Nanobody design against an AbiEi antitoxin C-terminal domain-containing protein

The site on this AbiEi antitoxin C-terminal domain-containing protein mixes aromatic and aliphatic side chains with charged residues and exposed backbone, spread over helices, loops and a short stretch of strand. A binder has to cover the nonpolar surface while finding partners for the polar groups it shields from water.

Target sequence: MILHRLAFVGAVRKLDNASAYRTEDANTLYGRGAIIHSVAPYGTVCCAVTAAWVWLGGEFPKTIDIVSTSHFRTLTYGRKIRVFNRNAPQGHLTSIGDLHITTPQRTACDIALLSEEEAGEIYANETVCALMETYGFRPTDCLDILAANRFWQNSPRAKQFFRIIEHCF

Starting nanobody (VHH) sequence: EVQLVESGGGVVQPGGSLRLSCVASRITFPIIYMAWYRQTPGNQRDWLATISEEGSATYADSVKGRFTVSRDNAKNTVYLQMNSLRPEDTALYYCRDPPEGYWGQGTLVTVSS

Folding the sequences together gives this model.
Amino acid sequence: MILHRLAFVGAVRKLDNASAYRTEDANTLYGRGAIIHSVAPYGTVCCAVTAAWVWLGGEFPKTIDIVSTSHFRTLTYGRKIRVFNRNAPQGHLTSIGDLHITTPQRTACDIALLSEEEAGEIYANETVCALMETYGFRPTDCLDILAANRFWQNSPRAKQFFRIIEHCF
Amino acid sequence: EVQLVESGGGVVQPGGSLRLSCVASRITFPIIYMAWYRQTPGNQRDWLATISEEGSATYADSVKGRFTVSRDNAKNTVYLQMNSLRPEDTALYYCRDPPEGYWGQGTLVTVSS
């Protein structure tokens, strides 16, 4: 199959058995936004590890992370849908083309809030620092988000994370 | 690919003001974030401010209260209003369209008596 041969030579990366994205399309913000828009459930907001990939690039995420109050099931397209039920007011949201996505600051908060199991192979410190350096915000911007949402699971650990980052960077 | 051109730099006395402009062209999609940096010889570029498409801005502590970033999306232009300038603000000022590596050539600001 031509898709398999193209993936072998690095021209595309597979999304499932019948679809892929061009490797070069993942080199730009809007390209990555379009890729996630094509596989994310309609009407949802991209967040957490998936949003970090859209903002920063790098390795394609193992899950498609979304914010929703709905009861979503795992997709059968070869990628798992992971649903986060934390509120996302308009100040935490933006768009990249047709993709609805959390802002870099809220994305950084989501990364810091992940449990060890949820983070998987993602290094939270490295990812959060890259977001801050690339998009120009401070740990205090993230602490303000967390202060306004004290009841989110792992909020105290995430606050400590940003206080440590503030002193080291 | 996006092209960024900074302008508005010059020589000003301490306590003075300048307004820098950054015009983006050759854009295919709306620019979501625009950022200002500055650089002195032999040093890395220092981040100063970032502004979102909606106008939300963040600032480095060194310039908070003295510098204001704004944008005119219809003109694809970002501005940096610099007030209460000090000799240590002397630098080459750049704008940036993250996360890509697009930078302008910079505009020189000199603050001296």

All structures and binding outcomes here come from computation, not measurement. Residues are numbered sequentially along each chain, not by an antibody scheme. Each step mutates the parent sequence, meaning the best binder so far.

Step 1. Prediction places F29Y with T58P far below the parent sequence. In the parent, F29 in CDR1 rests against target Y30, and T58 in CDR2 hydrogen-bonds to the backbone of target G136. The variant cannot be placed reliably on the target, and the effects of the two mutations cannot be separated. Neither is kept.

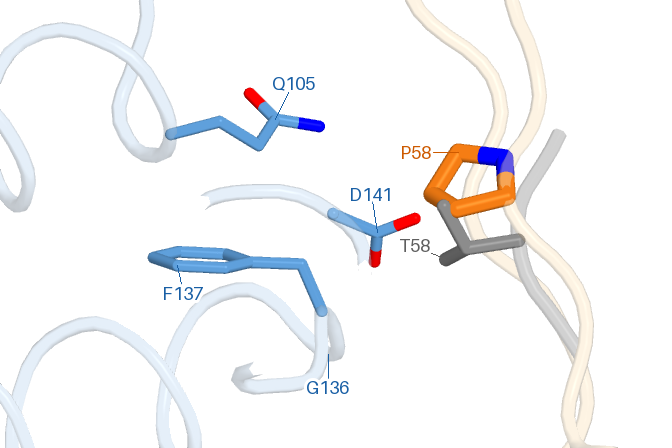
T58P beside target Q105, G136, F137 and D141, with the old side chain gray, the new one orange and target residues blue. Each close-up shows one of several predicted models, with close polar atoms joined by dashes; only those that persist from model to model count as bonds in the text.

Step 2. When T58S goes into the binder, predicted affinity rises. Serine gives up the hydrogen bond to the target G136 backbone, forms one with target D141 and lies against target F137. Losing the methyl group may free the hydroxyl to reach a better partner. T58S joins the parent sequence.

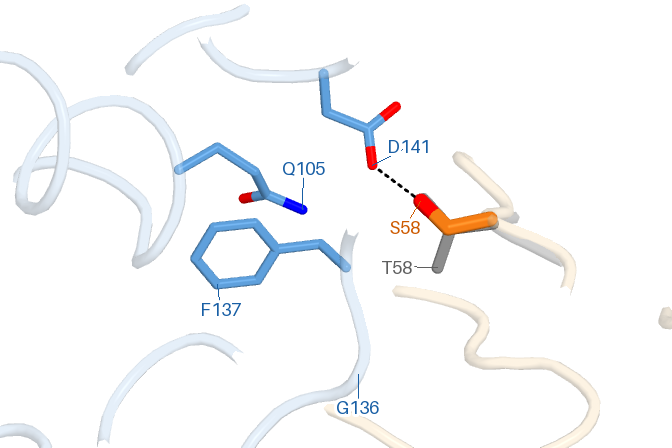
T58S beside target G136, F137 and D141.

Step 3. Computed affinity after F29D with R96K turns out much lower. D29 still meets target Y30, as does binder P30, but a carboxylate is probably a poor substitute for a phenyl ring there. In CDR3, R96 only grazes target E133 and T134, and K96 makes no lasting contact. Either mutation could be responsible, and both are dropped.

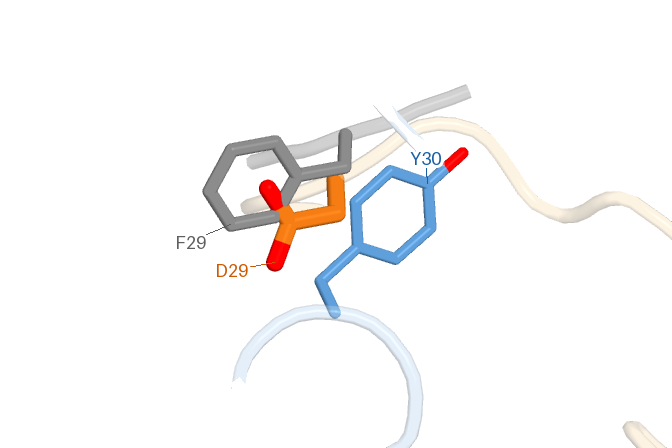
F29D next to target Y30.

Step 4. In silico, the P30R variant's affinity declines sharply relative to the parent sequence. P30 in CDR1 makes a backbone hydrogen bond to target Y30, whereas the arginine variant has no dependable bound model. Proline's restricted backbone may hold the loop in a suitable shape. P30 stays.

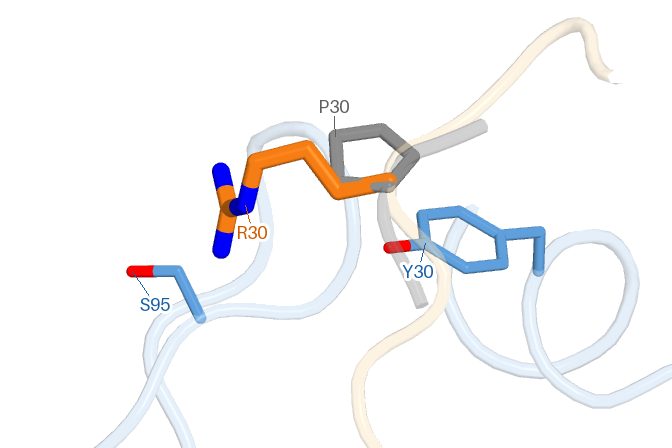
P30R with target Y30 and S95.

Step 5. Taken together, Y33M and E100N are predicted to disfavor binding strongly. Y33 in CDR1 sits against target W55, P104 and Y135, while E100 in CDR3 touches target T28 and hydrogen-bonds to the backbone of target L29. Two separate contact points change at once, and no reliable complex emerges to show which matters more. The pair is discarded.

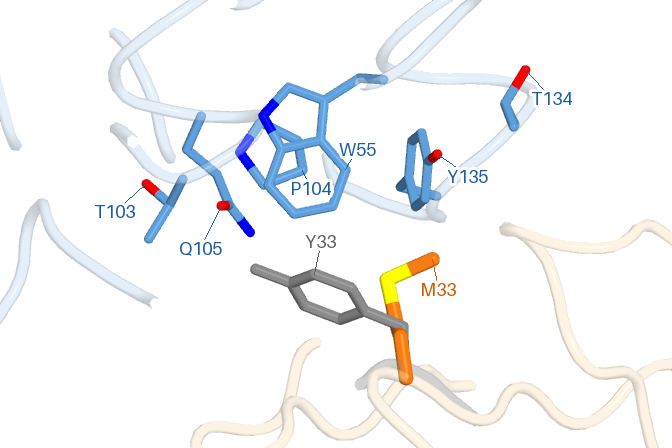
Y33M overlaid on the parent's pose, near target W55, P104 and Y135.

Step 6. Modelling F29Y alone against the target puts it far below the parent sequence. Only a hydroxyl is added to the ring that meets target Y30, yet the binding mode becomes uncertain. The position may not tolerate the extra length or polarity. F29 is retained, and since this mutation could account for step 1, the effect of T58P remains unknown.

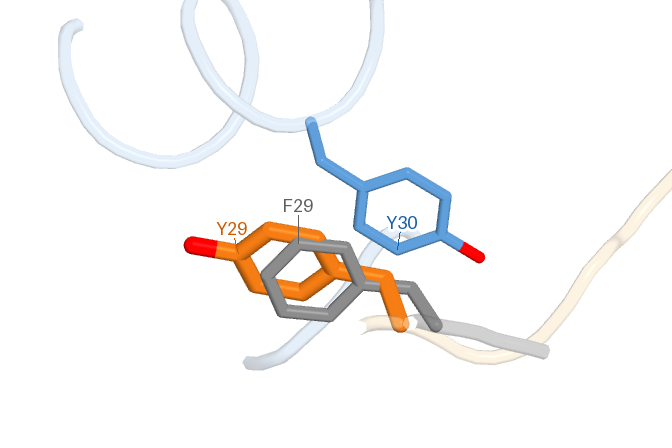
F29Y next to target Y30.

Step 7. With Y33W in the binder, expected affinity falls steeply, and no trustworthy bound arrangement is found. Tryptophan is still aromatic, but its larger indole may not fit where tyrosine nestles among target W55, P104 and Y135. Y33 stays.

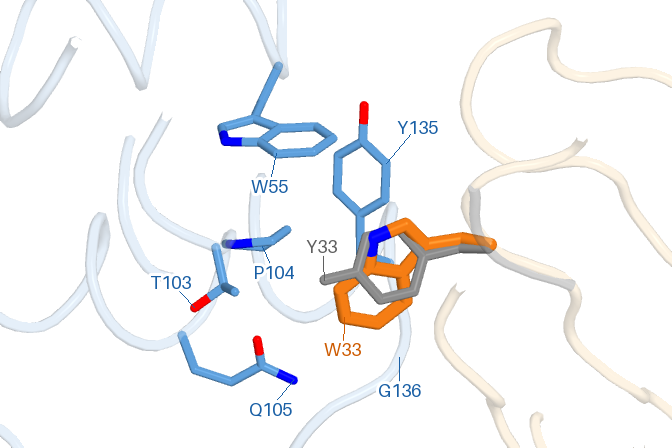
Y33W overlaid on the parent's pose, near target W55, P104 and Y135.

Step 8. Predicted affinity following F29V is much lower. Valine still touches target Y30, and binder P30 gains contact with that residue, but binder P98 loses contact with target Y135. Hydrophobicity alone seems insufficient at position 29, perhaps because a small branched side chain cannot replace a broad ring face. The mutation is dropped.

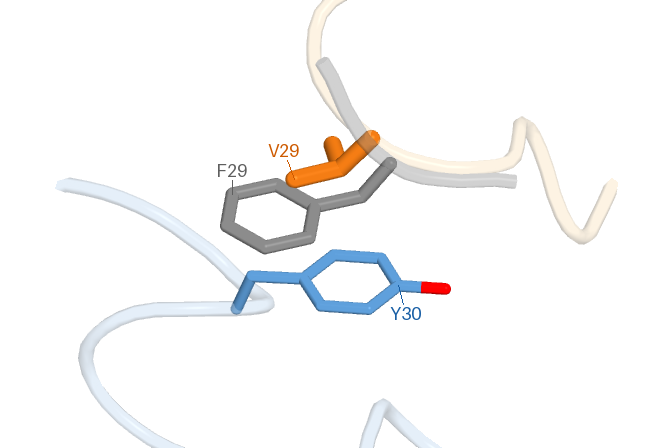
F29V next to target Y30.

Step 9. The S58L variant's modelled affinity drops far below that of the parent sequence. Leucine cannot reproduce serine's hydrogen bond to target D141, and the variant has no well-defined placement. A branched, wholly nonpolar group plausibly sits poorly beside that carboxylate. The parent keeps S58.

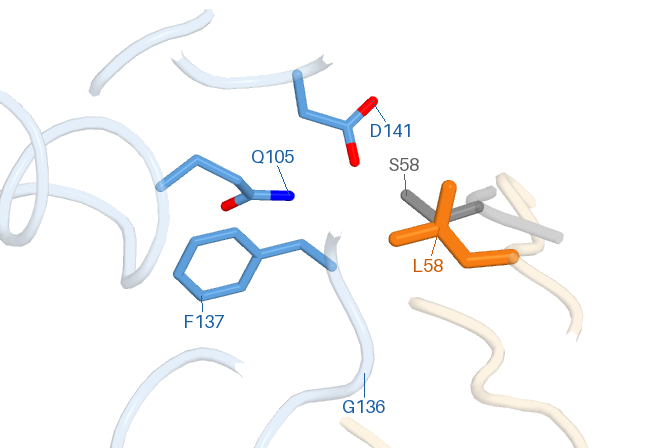
S58L beside target Q105, F137 and D141.

Step 10. On its own, T50V is predicted to weaken binding greatly. T50 in CDR2 lies against target Y135 and G136 and hydrogen-bonds to the backbone of both. The variant yields no reliable complex, but valine has nearly the same shape as threonine, so the missing hydroxyl is the likely cause. T50 stays.

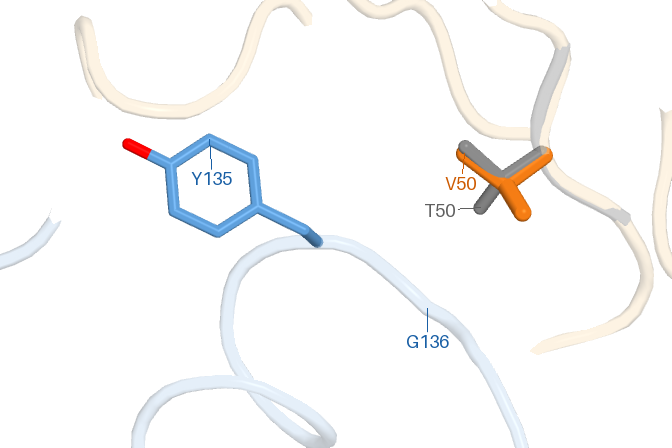
T50V overlaid on the parent's pose, with target Y135 and G136.

Step 11. Prediction places P98A above the parent sequence. In CDR3, proline contacts target T134 and Y135, while alanine keeps only the latter. The contacts do not explain the gain, though removing the proline ring may let the loop settle more comfortably. P98A is carried forward.

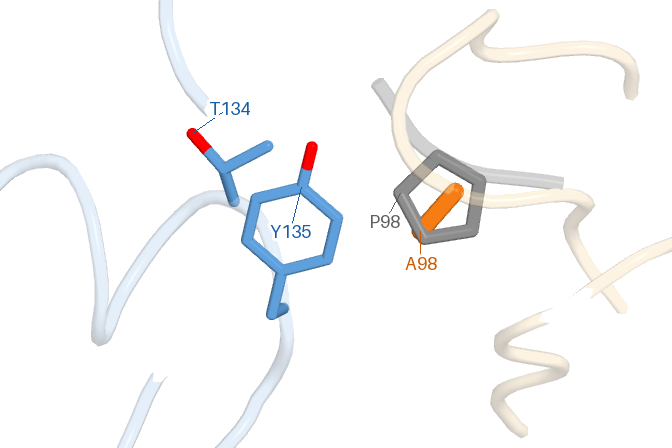
P98A with target T134 and Y135.

Step 12. When S58Y and P99A go in together, predicted affinity rises substantially. Y58 trades serine's hydrogen bond to target D141 for one to target Q105, and spreads across target Q105, F137 and D141. A99 in CDR3 keeps proline's contacts with target L29 and Y135. A ring with a polar tip seems well suited to this mixed patch, but P99A may also contribute through loop shape, so the gain belongs to the pair. Both enter the parent sequence.

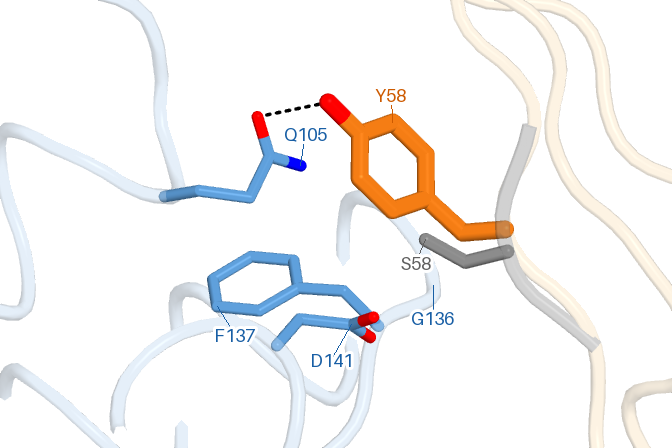
S58Y beside target Q105, F137 and D141.

Step 13. Computed affinity after Y33N turns out far lower, with no convincing bound structure. The small, polar amide probably cannot cover target W55, P104 and Y135 as tyrosine does. Together with Y33W, this suggests a requirement for close shape matching. Y33 is retained.

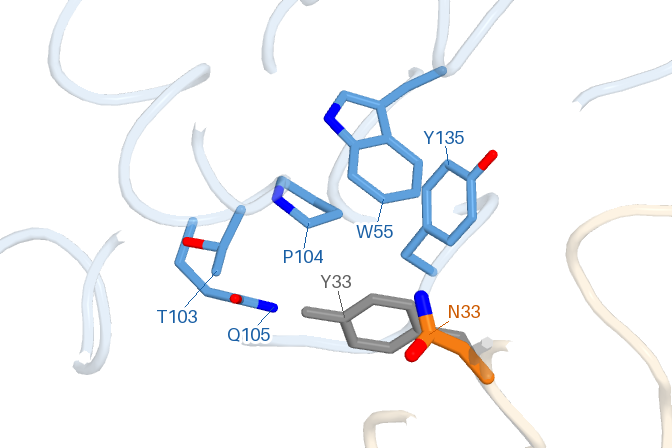
Y33N overlaid on the parent's pose, near target W55, P104 and Y135.

Step 14. In silico, affinity with Y58F and Y59W declines relative to the parent sequence. F58 still covers target Q105, F137 and D141 but loses the hydrogen bond to Q105. Its neighbour Y59 only brushes target R138, and W59 has no persistent contact. Binder T50 also loses its hydrogen bond and packing with target G136. This is consistent with a useful hydroxyl at position 58, although the tryptophan may share the blame. Neither mutation is kept.

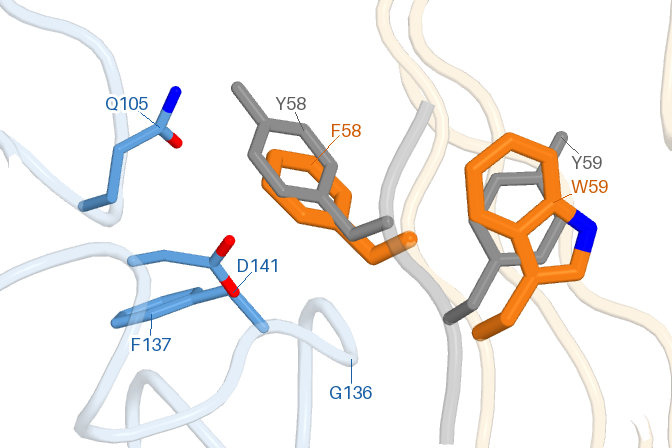
Y58F and Y59W with target Q105, G136, F137 and D141.

Step 15. By itself, P30W appears in the model to disfavor binding strongly. The backbone hydrogen bond to target Y30 survives, so the contacts leave the loss unexplained. As with P30R, a bulkier side chain or a less constrained CDR1 could be the cause. P30 stays.

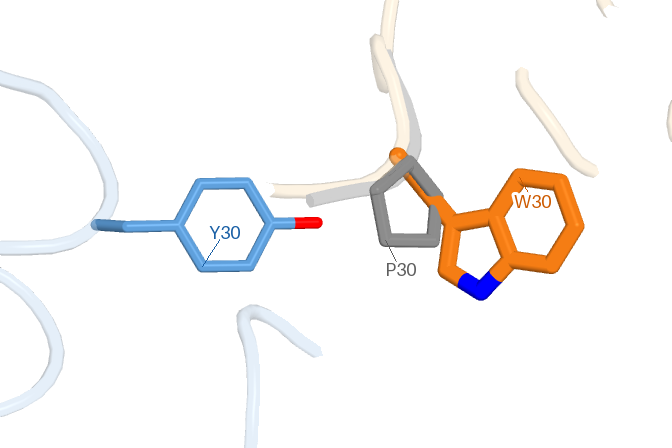
P30W next to target Y30.

Step 16. Modelling ranks F29D with R96A far below the parent sequence. D29 remains against target Y30, while A96 loses arginine's faint contact with target T134. Elsewhere, binder T50 and A98 no longer pack against target Y135, and binder A99 parts from target L29. The loosening extends beyond the mutated positions, but it cannot be assigned to either mutation alone. Both are discarded.

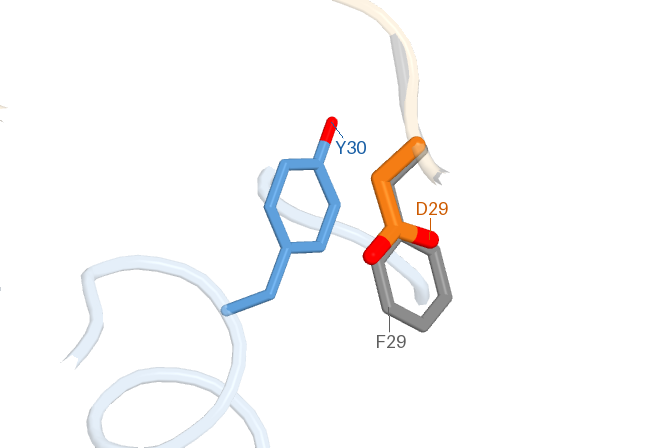
F29D next to target Y30.

Step 17. When T50I is introduced, predicted affinity falls sharply. Isoleucine touches target Y135 but loses both backbone hydrogen bonds and the contact with target G136. Binder D61 gains a salt bridge to target R138 as binder W47 loses contact with it, Y58 shifts its packing from target Q105 to G136, and A98 leaves target Y135. The new contacts apparently do not compensate, which again points to the threonine hydroxyl. T50 stays.

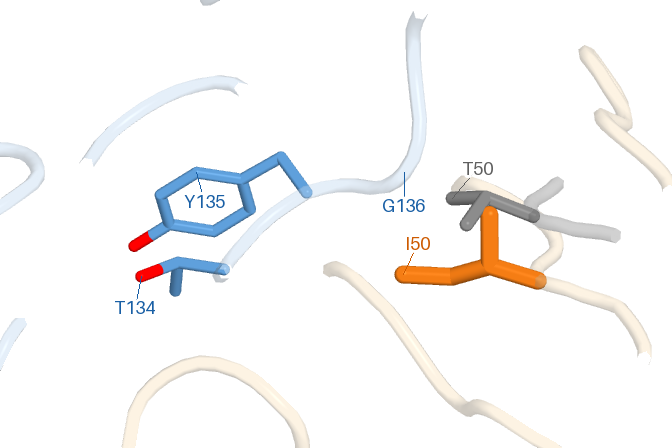
T50I with target T134, Y135 and G136.

The best design is the one from step 12, which carries T58Y (by way of serine), P98A and P99A. Its interface is modelled with confidence, and it is predicted to bind far better than the starting nanobody.

Final sequence: EVQLVESGGGVVQPGGSLRLSCVASRITFPIIYMAWYRQTPGNQRDWLATISEEGSAYYADSVKGRFTVSRDNAKNTVYLQMNSLRPEDTALYYCRDAAEGYWGQGTLVTVSS

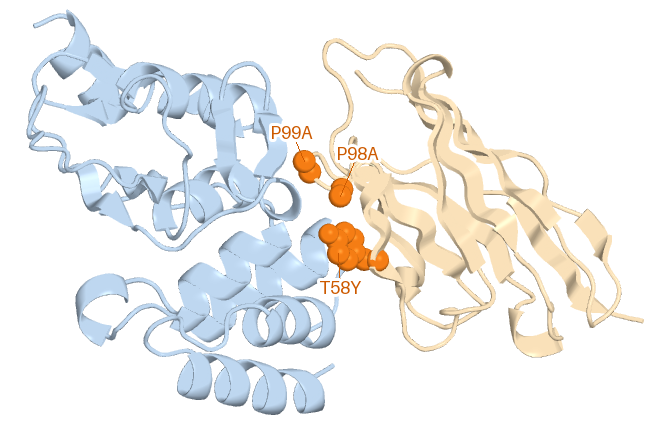
The final complex, with the target pale blue, the binder pale orange and side chains that differ from the start as orange spheres.

The predictions favor keeping CDR1 intact: phenylalanine at 29 and proline at 30 against target Y30, and tyrosine at 33 against target W55, P104 and Y135. In CDR2 they favor hydroxyl groups with partners, namely threonine at 50 for the target Y135 and G136 backbone, and tyrosine at 58 for target Q105. In CDR3 they favor small alanines at 98 and 99 beside target Y135, although A99 and Y58 are supported only as a pair. Binder I32, W47, E54 and E100 complete the interface, but none is tested alone.

The changes to avoid, according to these predictions, are a smaller or more polar residue at 29, bulky replacements for P30, larger or smaller substitutes for Y33, and branched aliphatic side chains at 50 or 58. Even conservative swaps such as F29Y and T50V carry a large predicted cost, so a hydroxyl seems to help only where the target offers it room and a partner.